# Nanobody mutations against a mycobacterial monooxygenase

The target was the antibiotic biosynthesis monooxygenase from Mycobacteriaceae.

Target sequence: MSPTLLHLPILAGQTPETKEFLAELSGPRAQAYAESQRALEVGKEAWFITRSGDDDILVAYLESVDFAVALQRMSASAQPFDRWFKDRLRSCTGLDLDNPPAMSLPELAAYYTES

Starting nanobody, numbered sequentially: EVQLVESGGGLVQAGDSLRLSCTASGRTSNIRQTAWFRQAPGKEREFVSVINKYFGWTDYADSVRGRFSISADSAKNTVYLQMNSLKPEDTAVYYCAVSKTYSGKGAREEELYDHWGQGTQVTVSS

The predicted pose of the binder on its target:
């Protein structure tokens, strides 16, 4: 699986909503989230919130078999969880996963794993 | 509120170049994409070009690809449309528009855009 990093500025005023969205992934939606990640062939995903200047930034680190394929599958999905996920991410950051833009992603510079 | 002001329109001859500017003011922190649309007399408004400088992404309508170039100057909150090799068919009112959404295919749709400028006239004589 290959690491991918995304930086998504949070829309002004949407940090509390973003925290609620992420809490649902670890809470009541955890099973649906896991099923969605398996269908995307995403083996790990971690979310961070950090500040840069006046903005809060949502940072996603993930490991997938093929990130471009994962994006395509998410874009094509009409599954209820995936629609909820796409709607919430768009409300928080503006990213339209129904029609994802071409992305210039951070370069992987170093990677360590024990296993 | 976001306000958008287009400038740089005018009358030119076929084959000439022209650069349009779109300057944003007000609450610009949520701007994710800036696009140009145009409307010729008696026609529907159509997509011209879009820029998302955060992901380093641009797109162009087929009719202008290779002739027009979109760019941004973040320090001035300004997006430019450089229009080269102008044709009479490029005659239109040009509008800039901004969205709080990053979208690929959706970027060509007027419905994506939250705020619009008043437009600037470009007239290309033969």
């Amino acid at each position: 699986m290959s690491p991918t990093l995304l930086h998504l500025p949070i829309l002004a005023g949407q940090t509390p909503e973003t925290k609620e969205f992420l809490a649902e992934l670890s809470g009541p939606r955890a099973q649906a989230y896991a099923e969605s990640q398996r269908a995307l062939e995403v083996g790990k995903e971690a979310w961070f919130i950090t500040r840069s200047g006046d903005d809060d930034i949502l940072v996603a680190y993930l490991e997938s078999v093929d990130f471009a394929v994962a994006l395509q599958r998410m874009s094509a999905s009409a599954q209820p969880f995936d629609r909820w996920f796409k709607d919430r991410l768009r409300s928080c950051t503006g990213l339209d996963l129904d029609n994802p833009p071409a992305m210039s992603l951070p370069e992987l510079a170093a990677y360590y794993t024990e296993s | 509120e976001v306000q958008l002001v287009e400038s740089g329109g005018g009358l030119v001859q076929a084959g000439d170049s022209l650069r349009l500017s779109c300057t944003a003011s007000g609450r610009t922190s949520n701007i994710r994409q800036t696009a140009w649309f145009r409307q010729a007399p008696g026609k529907e408004r159509e997509f011209v070009s879009v820029i998302n400088k955060y992901f380093g992404w641009t797109d162009y309508a087929d009719s202008v690809r290779g002739r027009f170039s979109i760019s941004a100057d973040s320090a001035k909150n300004t997006v430019y449309l450089q229009m080269n090799s102008l044709k009479p068919e490029d005659t239109a009112v040009y509008y800039c528009a901004v969205s709080k959404t990053y979208s690929g295919k959706g970027a060509r749709e007027e419905e994506l855009y939250d705020h619009w400028g008043q437009g600037t006239q470009v007239t290309v004589s033969s």

All structures and binding effects described here came from computation rather than measurement.

## CDR3 and its neighbours

The first candidate carried T101I in CDR3, and predicted affinity rose. The binder's Thr101 had only grazed the target's Arg90, Gly94 and Asp96, whereas Ile101 packed against Arg90, on a helix, and Gly94, in the loop after it. The larger, nonpolar side chain probably fitted that surface better. This candidate became the reference.

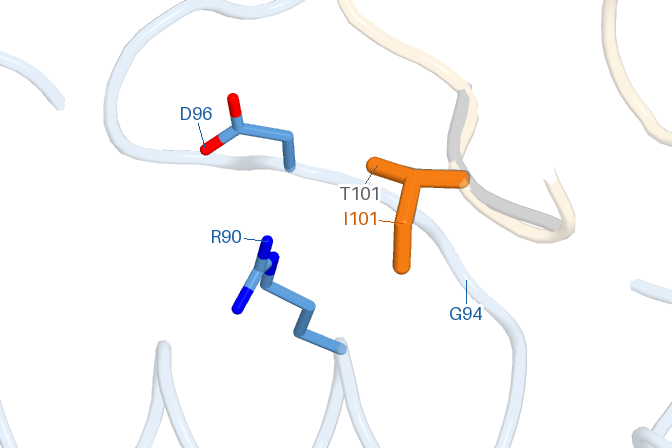
T101I beside target Arg90, Gly94 and Asp96, with the old side chain in gray, the new one in orange and the target's residues in blue. Dashes in these pictures mark polar contacts in a single prediction; the description keeps to bonds found in a majority of the models.

With N30S+N52A, in CDR1 and CDR2, predicted affinity decreased, so neither mutation was kept. The binder's Asn30 had packed on target Leu11 and Ala12 and hydrogen bonded to the Ala12 backbone, but the shorter serine hardly reached either. Ala52 gave up only a faint contact with target Pro101. That made position 30 the likelier cause, although the two were not separated.

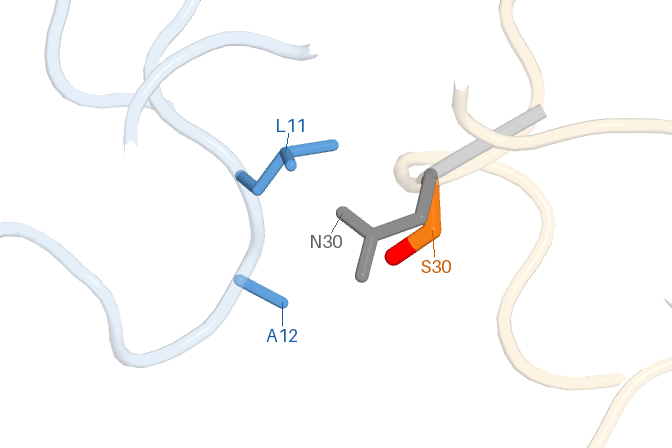
N30S near target Leu11 and Ala12.

K105S, in CDR3, left predicted affinity about level. Serine formed a hydrogen bond with target Asn99, which the lysine had merely brushed. The bond may have done little more than replace one with water, and the reference kept Lys105.

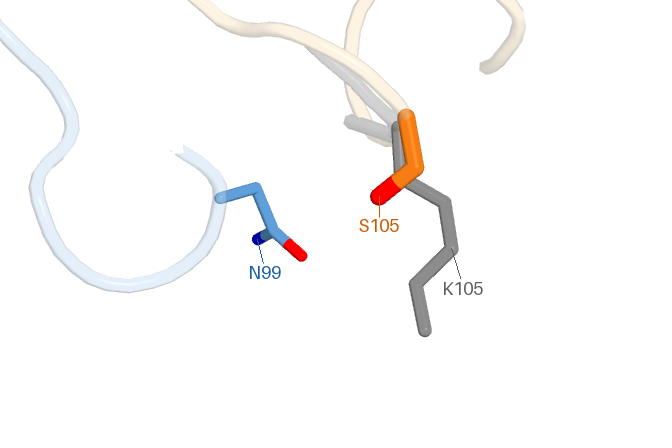
K105S next to target Asn99.

The CDR3 pair I101H+G104L was far inferior by the score and was discarded. His101 still packed on target Arg90 but lost Gly94, against which the binder's Tyr102 now packed. Leu104 retained the backbone hydrogen bond that glycine had made with target Asn99. These modest shifts did not explain so large a drop, and either mutation could have been responsible.

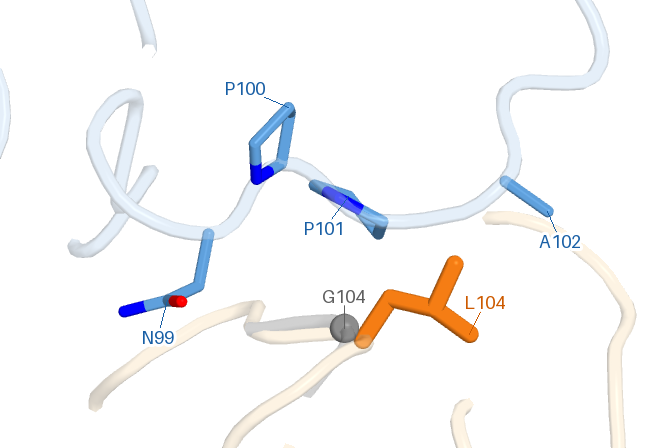
G104L with target Asn99, Pro100, Pro101 and Ala102.

## Where CDR3 meets CDR1

Y102E increased predicted affinity and joined T101I in the reference. Glutamate gave up the tyrosine's packing on target Leu95 while keeping the backbone-to-backbone hydrogen bonds with Gly94 and Asp96. The gains appeared in CDR1, where the binder's Arg32 added a hydrogen bond to the backbone of target Ile10 and packed on Leu11. Plausibly, a negative charge nearby helped to position that arginine.

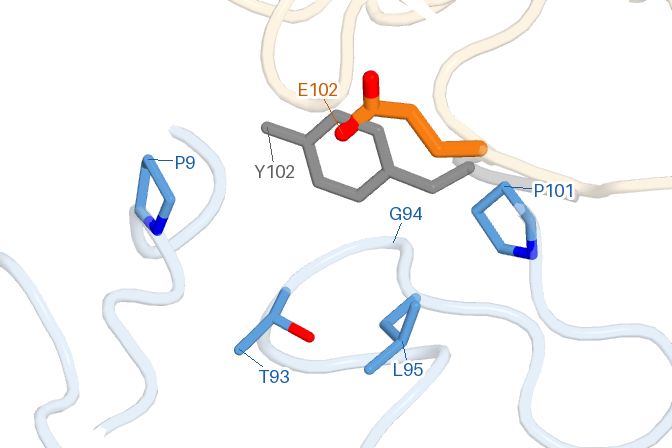
Y102E among target Pro9, Thr93, Gly94, Leu95 and Pro101.

Reversing that charge with E102R made predicted affinity fall sharply. Arg102 kept both backbone bonds and added a hydrogen bond to the backbone of target Thr93. However, the binder's Arg32 lost its own bond to Thr93, along with its bond to Ile10 and its packing on Pro9. The two arginines seemed to repel each other and compete for one site. Glu102 stayed.

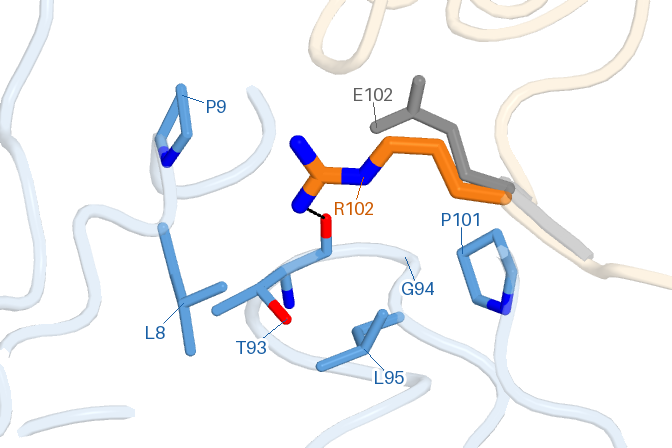
E102R with target Leu8, Pro9, Thr93, Gly94, Leu95 and Pro101.

After I101K, predicted affinity decreased steeply, and the mutation was dropped. Isoleucine had rested on target Arg90 and Gly94, but the lysine candidate could not be placed reliably on the target, so its contacts were unknown. A positive charge beside Arg90 was a reasonable suspect, as was the loss of nonpolar packing.

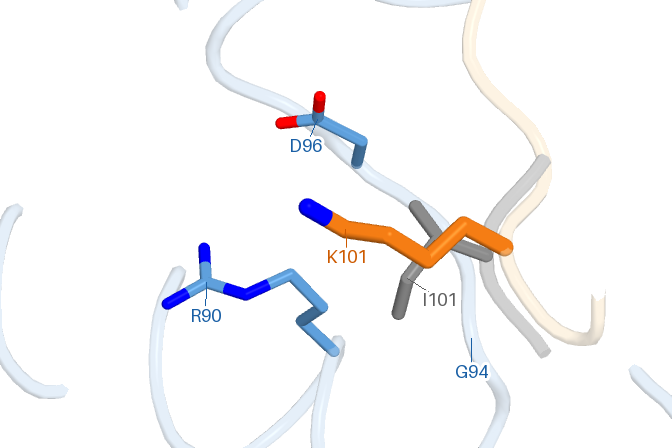
I101K in the vicinity of target Arg90, Gly94 and Asp96.

N30Q was inferior to the reference by the score. Glutamine offers the same amide as asparagine on a chain one carbon longer, yet it lost the hydrogen bond and the packing on target Leu11, keeping just a glancing contact with Ala12. Reach apparently mattered as well as chemistry, and Asn30 was retained.

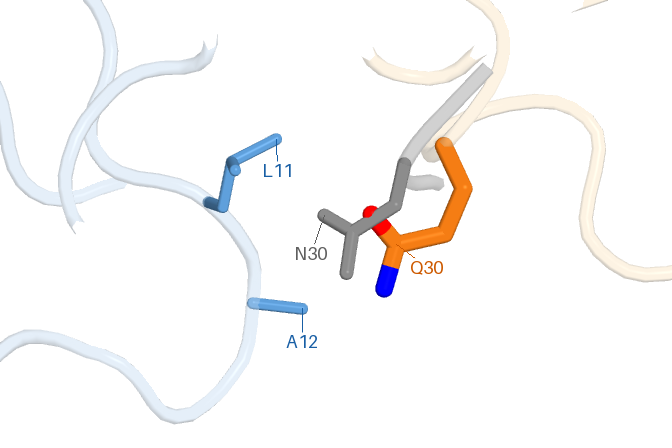
N30Q alongside target Leu11 and Ala12.

For I101G+S103N, the fall in predicted affinity was large, and no trustworthy binding geometry emerged. Glycine removed the side chain that had packed on target Arg90 and Gly94. Asparagine replaced a serine that had packed on and hydrogen bonded to target Asp96 and also bonded to the Asn99 backbone. Either change might have unsettled CDR3, and neither was carried forward.

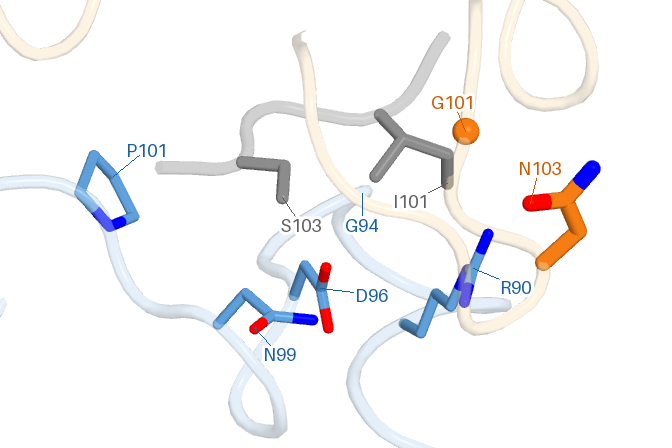
I101G+S103N laid onto the earlier design's pose, with target Arg90, Gly94, Asp96, Asn99 and Pro101.

## CDR2 and the target's prolines

The candidate with Y54I+W57F was superior by the score and became the reference. Ile54 packed on Pro9 in a target strand, as the tyrosine had. Phe57 lay on Pro101 and Ala102 in a target loop, as the tryptophan had. Smaller, wholly nonpolar side chains may have suited these surfaces, but the unchanged contacts did not explain the gain, and neither mutation could be credited alone.

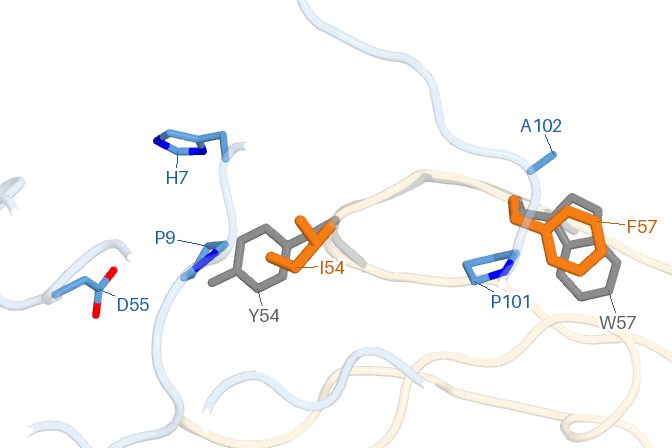
Y54I+W57F with target His7, Pro9, Asp55, Pro101 and Ala102.

## CDR1 at Leu11 and Ala12

Predicted affinity hardly moved with S29D. Serine and aspartate both just skimmed target Ala12, so the added charge seemed to have little to interact with at this edge. Ser29 remained in the reference.

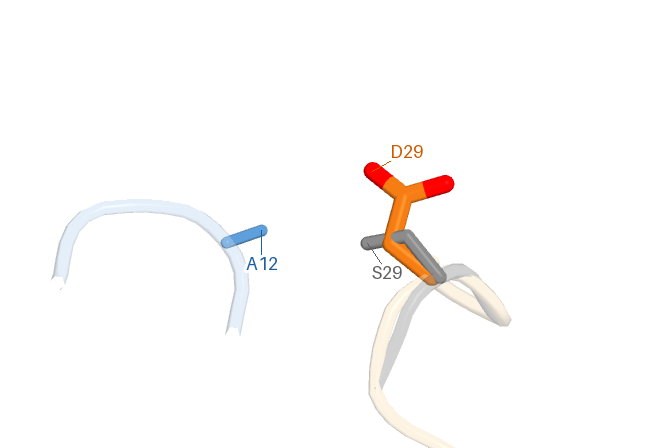
S29D close to target Ala12.

When N30P was tried, predicted affinity fell. Proline still packed on target Leu11, but it cannot donate a hydrogen bond, and both the bond and the packing with Ala12 disappeared. The binder's Arg32 also lost its bond to the backbone of target Ile10, suggesting that the disturbance spread along CDR1. The mutation was set aside.

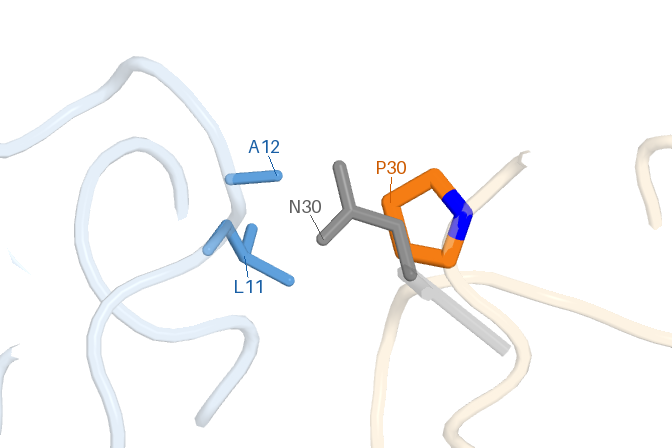
N30P facing target Leu11 and Ala12.

N30Y decreased predicted affinity as well, leaving Asn30 in place. Tyrosine preserved the hydrogen bond and packing with target Ala12 but lost Leu11, and the binder's Arg32 again let go of target Ile10. Of the residues tried here, only asparagine held both Leu11 and Ala12, probably because its size and polarity matched the site together.

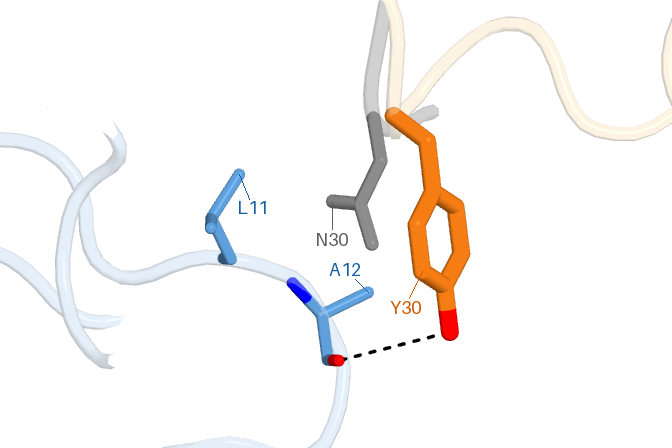
N30Y by target Leu11 and Ala12.

## The target loop from Asn99 to Ala102

G104I was far inferior by the score and was not adopted. Ile104 kept the backbone bond with target Asn99 and added packing on Asn99 and Pro100, while the binder's Lys105 also settled against Asn99. Elsewhere, the binder's Arg32, Lys100 and Ile101 lost contacts with target Ile10, Leu11 and Gly94, respectively. Bulk in place of glycine probably shifted CDR3 or restricted its backbone, which would also fit the earlier candidate containing G104L.

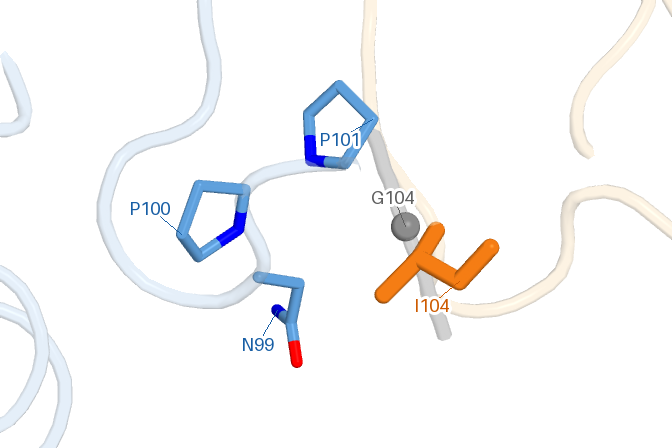
G104I against target Asn99, Pro100 and Pro101.

With F57S+G106W, predicted affinity decreased greatly, and the reference stood. Ser57 packed on target Ala102 and hydrogen bonded to its backbone, but lost the ring's contact with Pro101. In CDR3, Trp106 only skirted target Asp96 and Asn99, though the binder's Lys105 gained packing on Asn99. CDR1 loosened too, with Asn30 losing its packing on target Ala12 and Arg32 losing Ile10 and Leu11. The missing ring, the added bulk or both could have caused this.

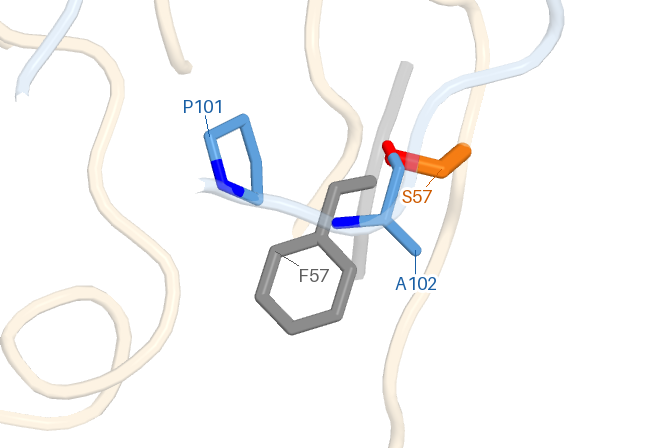
F57S over target Pro101 and Ala102.

## CDR2 and CDR3 packing

N52Q+I101T brought a fall in predicted affinity and was not kept. Gln52, like asparagine, scarcely met target Pro101, while Thr101 returned to weak contact with target Arg90, Gly94 and Asp96. The binder's Phe55 traded target Leu8 and Leu95 for Leu6, and its Arg32 lost the bond to Ile10. New packing by binder Ile54 on target Leu8, and by binder Glu102 on target Pro101, evidently did not compensate. Undoing T101I was the likelier cause, given its earlier benefit alone.

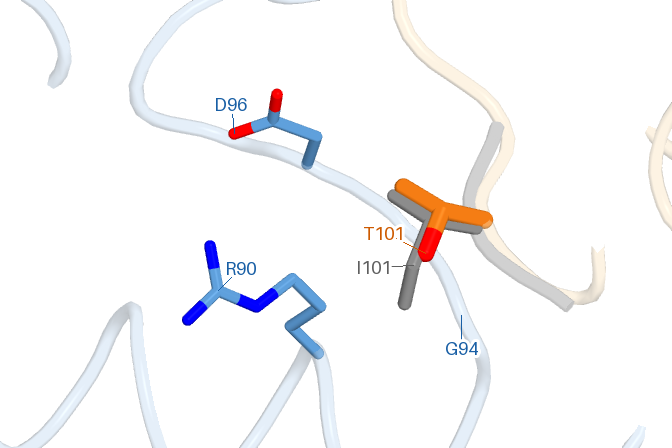
I101T near target Arg90, Gly94 and Asp96.

F57Y was about equal to the reference by the score. Both rings packed on target Pro101 and Ala102, and the extra hydroxyl found no hydrogen-bonding partner on the target. Phe57 was retained.

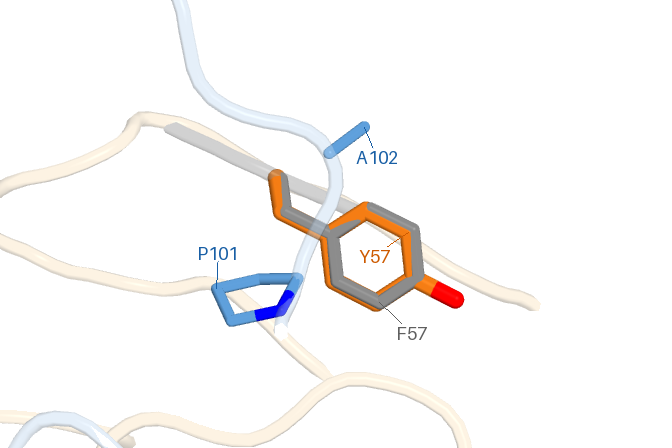
F57Y on target Pro101 and Ala102.

## The whole interface

The best design combined Y54I+W57F+T101I+Y102E. It was far superior to the starting nanobody by the score, and its interface was predicted with confidence.

Final sequence: EVQLVESGGGLVQAGDSLRLSCTASGRTSNIRQTAWFRQAPGKEREFVSVINKIFGFTDYADSVRGRFSISADSAKNTVYLQMNSLKPEDTAVYYCAVSKIESGKGAREEELYDHWGQGTQVTVSS

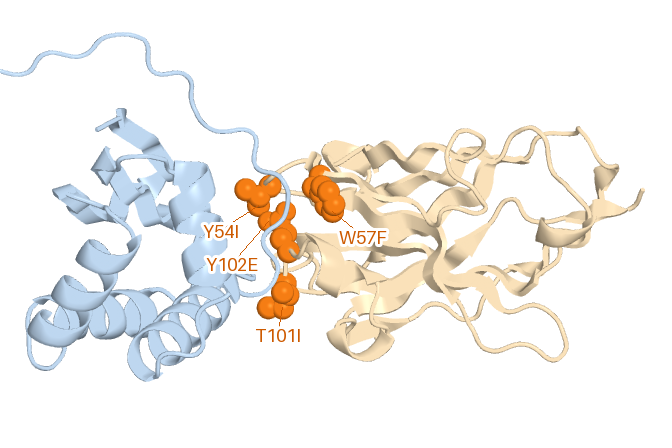
The final complex, with the target in pale blue, the binder in pale orange and the side chains that differ from the start as orange spheres.

In CDR3, the predictions favored a nonpolar isoleucine at 101 against target Arg90 and Gly94, an acidic residue at 102, and glycine at 104. Binder residues 102 and 104 paired their backbones with the target's Gly94, Asp96 and Asn99, while Ser103 supplied a small polar side chain beside Asp96.

In CDR1, they favored Asn30 against target Leu11 and Ala12, and an undisturbed Arg32 bonding to the backbones of target Pro9, Ile10 and Thr93. In CDR2, they favored nonpolar packing, with Ile54 on target Pro9 and a phenylalanine or tyrosine at 57 on target Pro101 and Ala102. The binder's Phe55, on target Leu8, Leu95, Pro101 and Met103, and its Lys100, on target Leu11, also contributed contacts but were never mutated.

The predictions argued against positive charge at binder positions 101 and 102, bulk at 104, and the replacements tried for Asn30, while single changes at 29 and 105 made little difference. Above all, they disfavored gaining a local contact at the cost of the network around the binder's Arg32.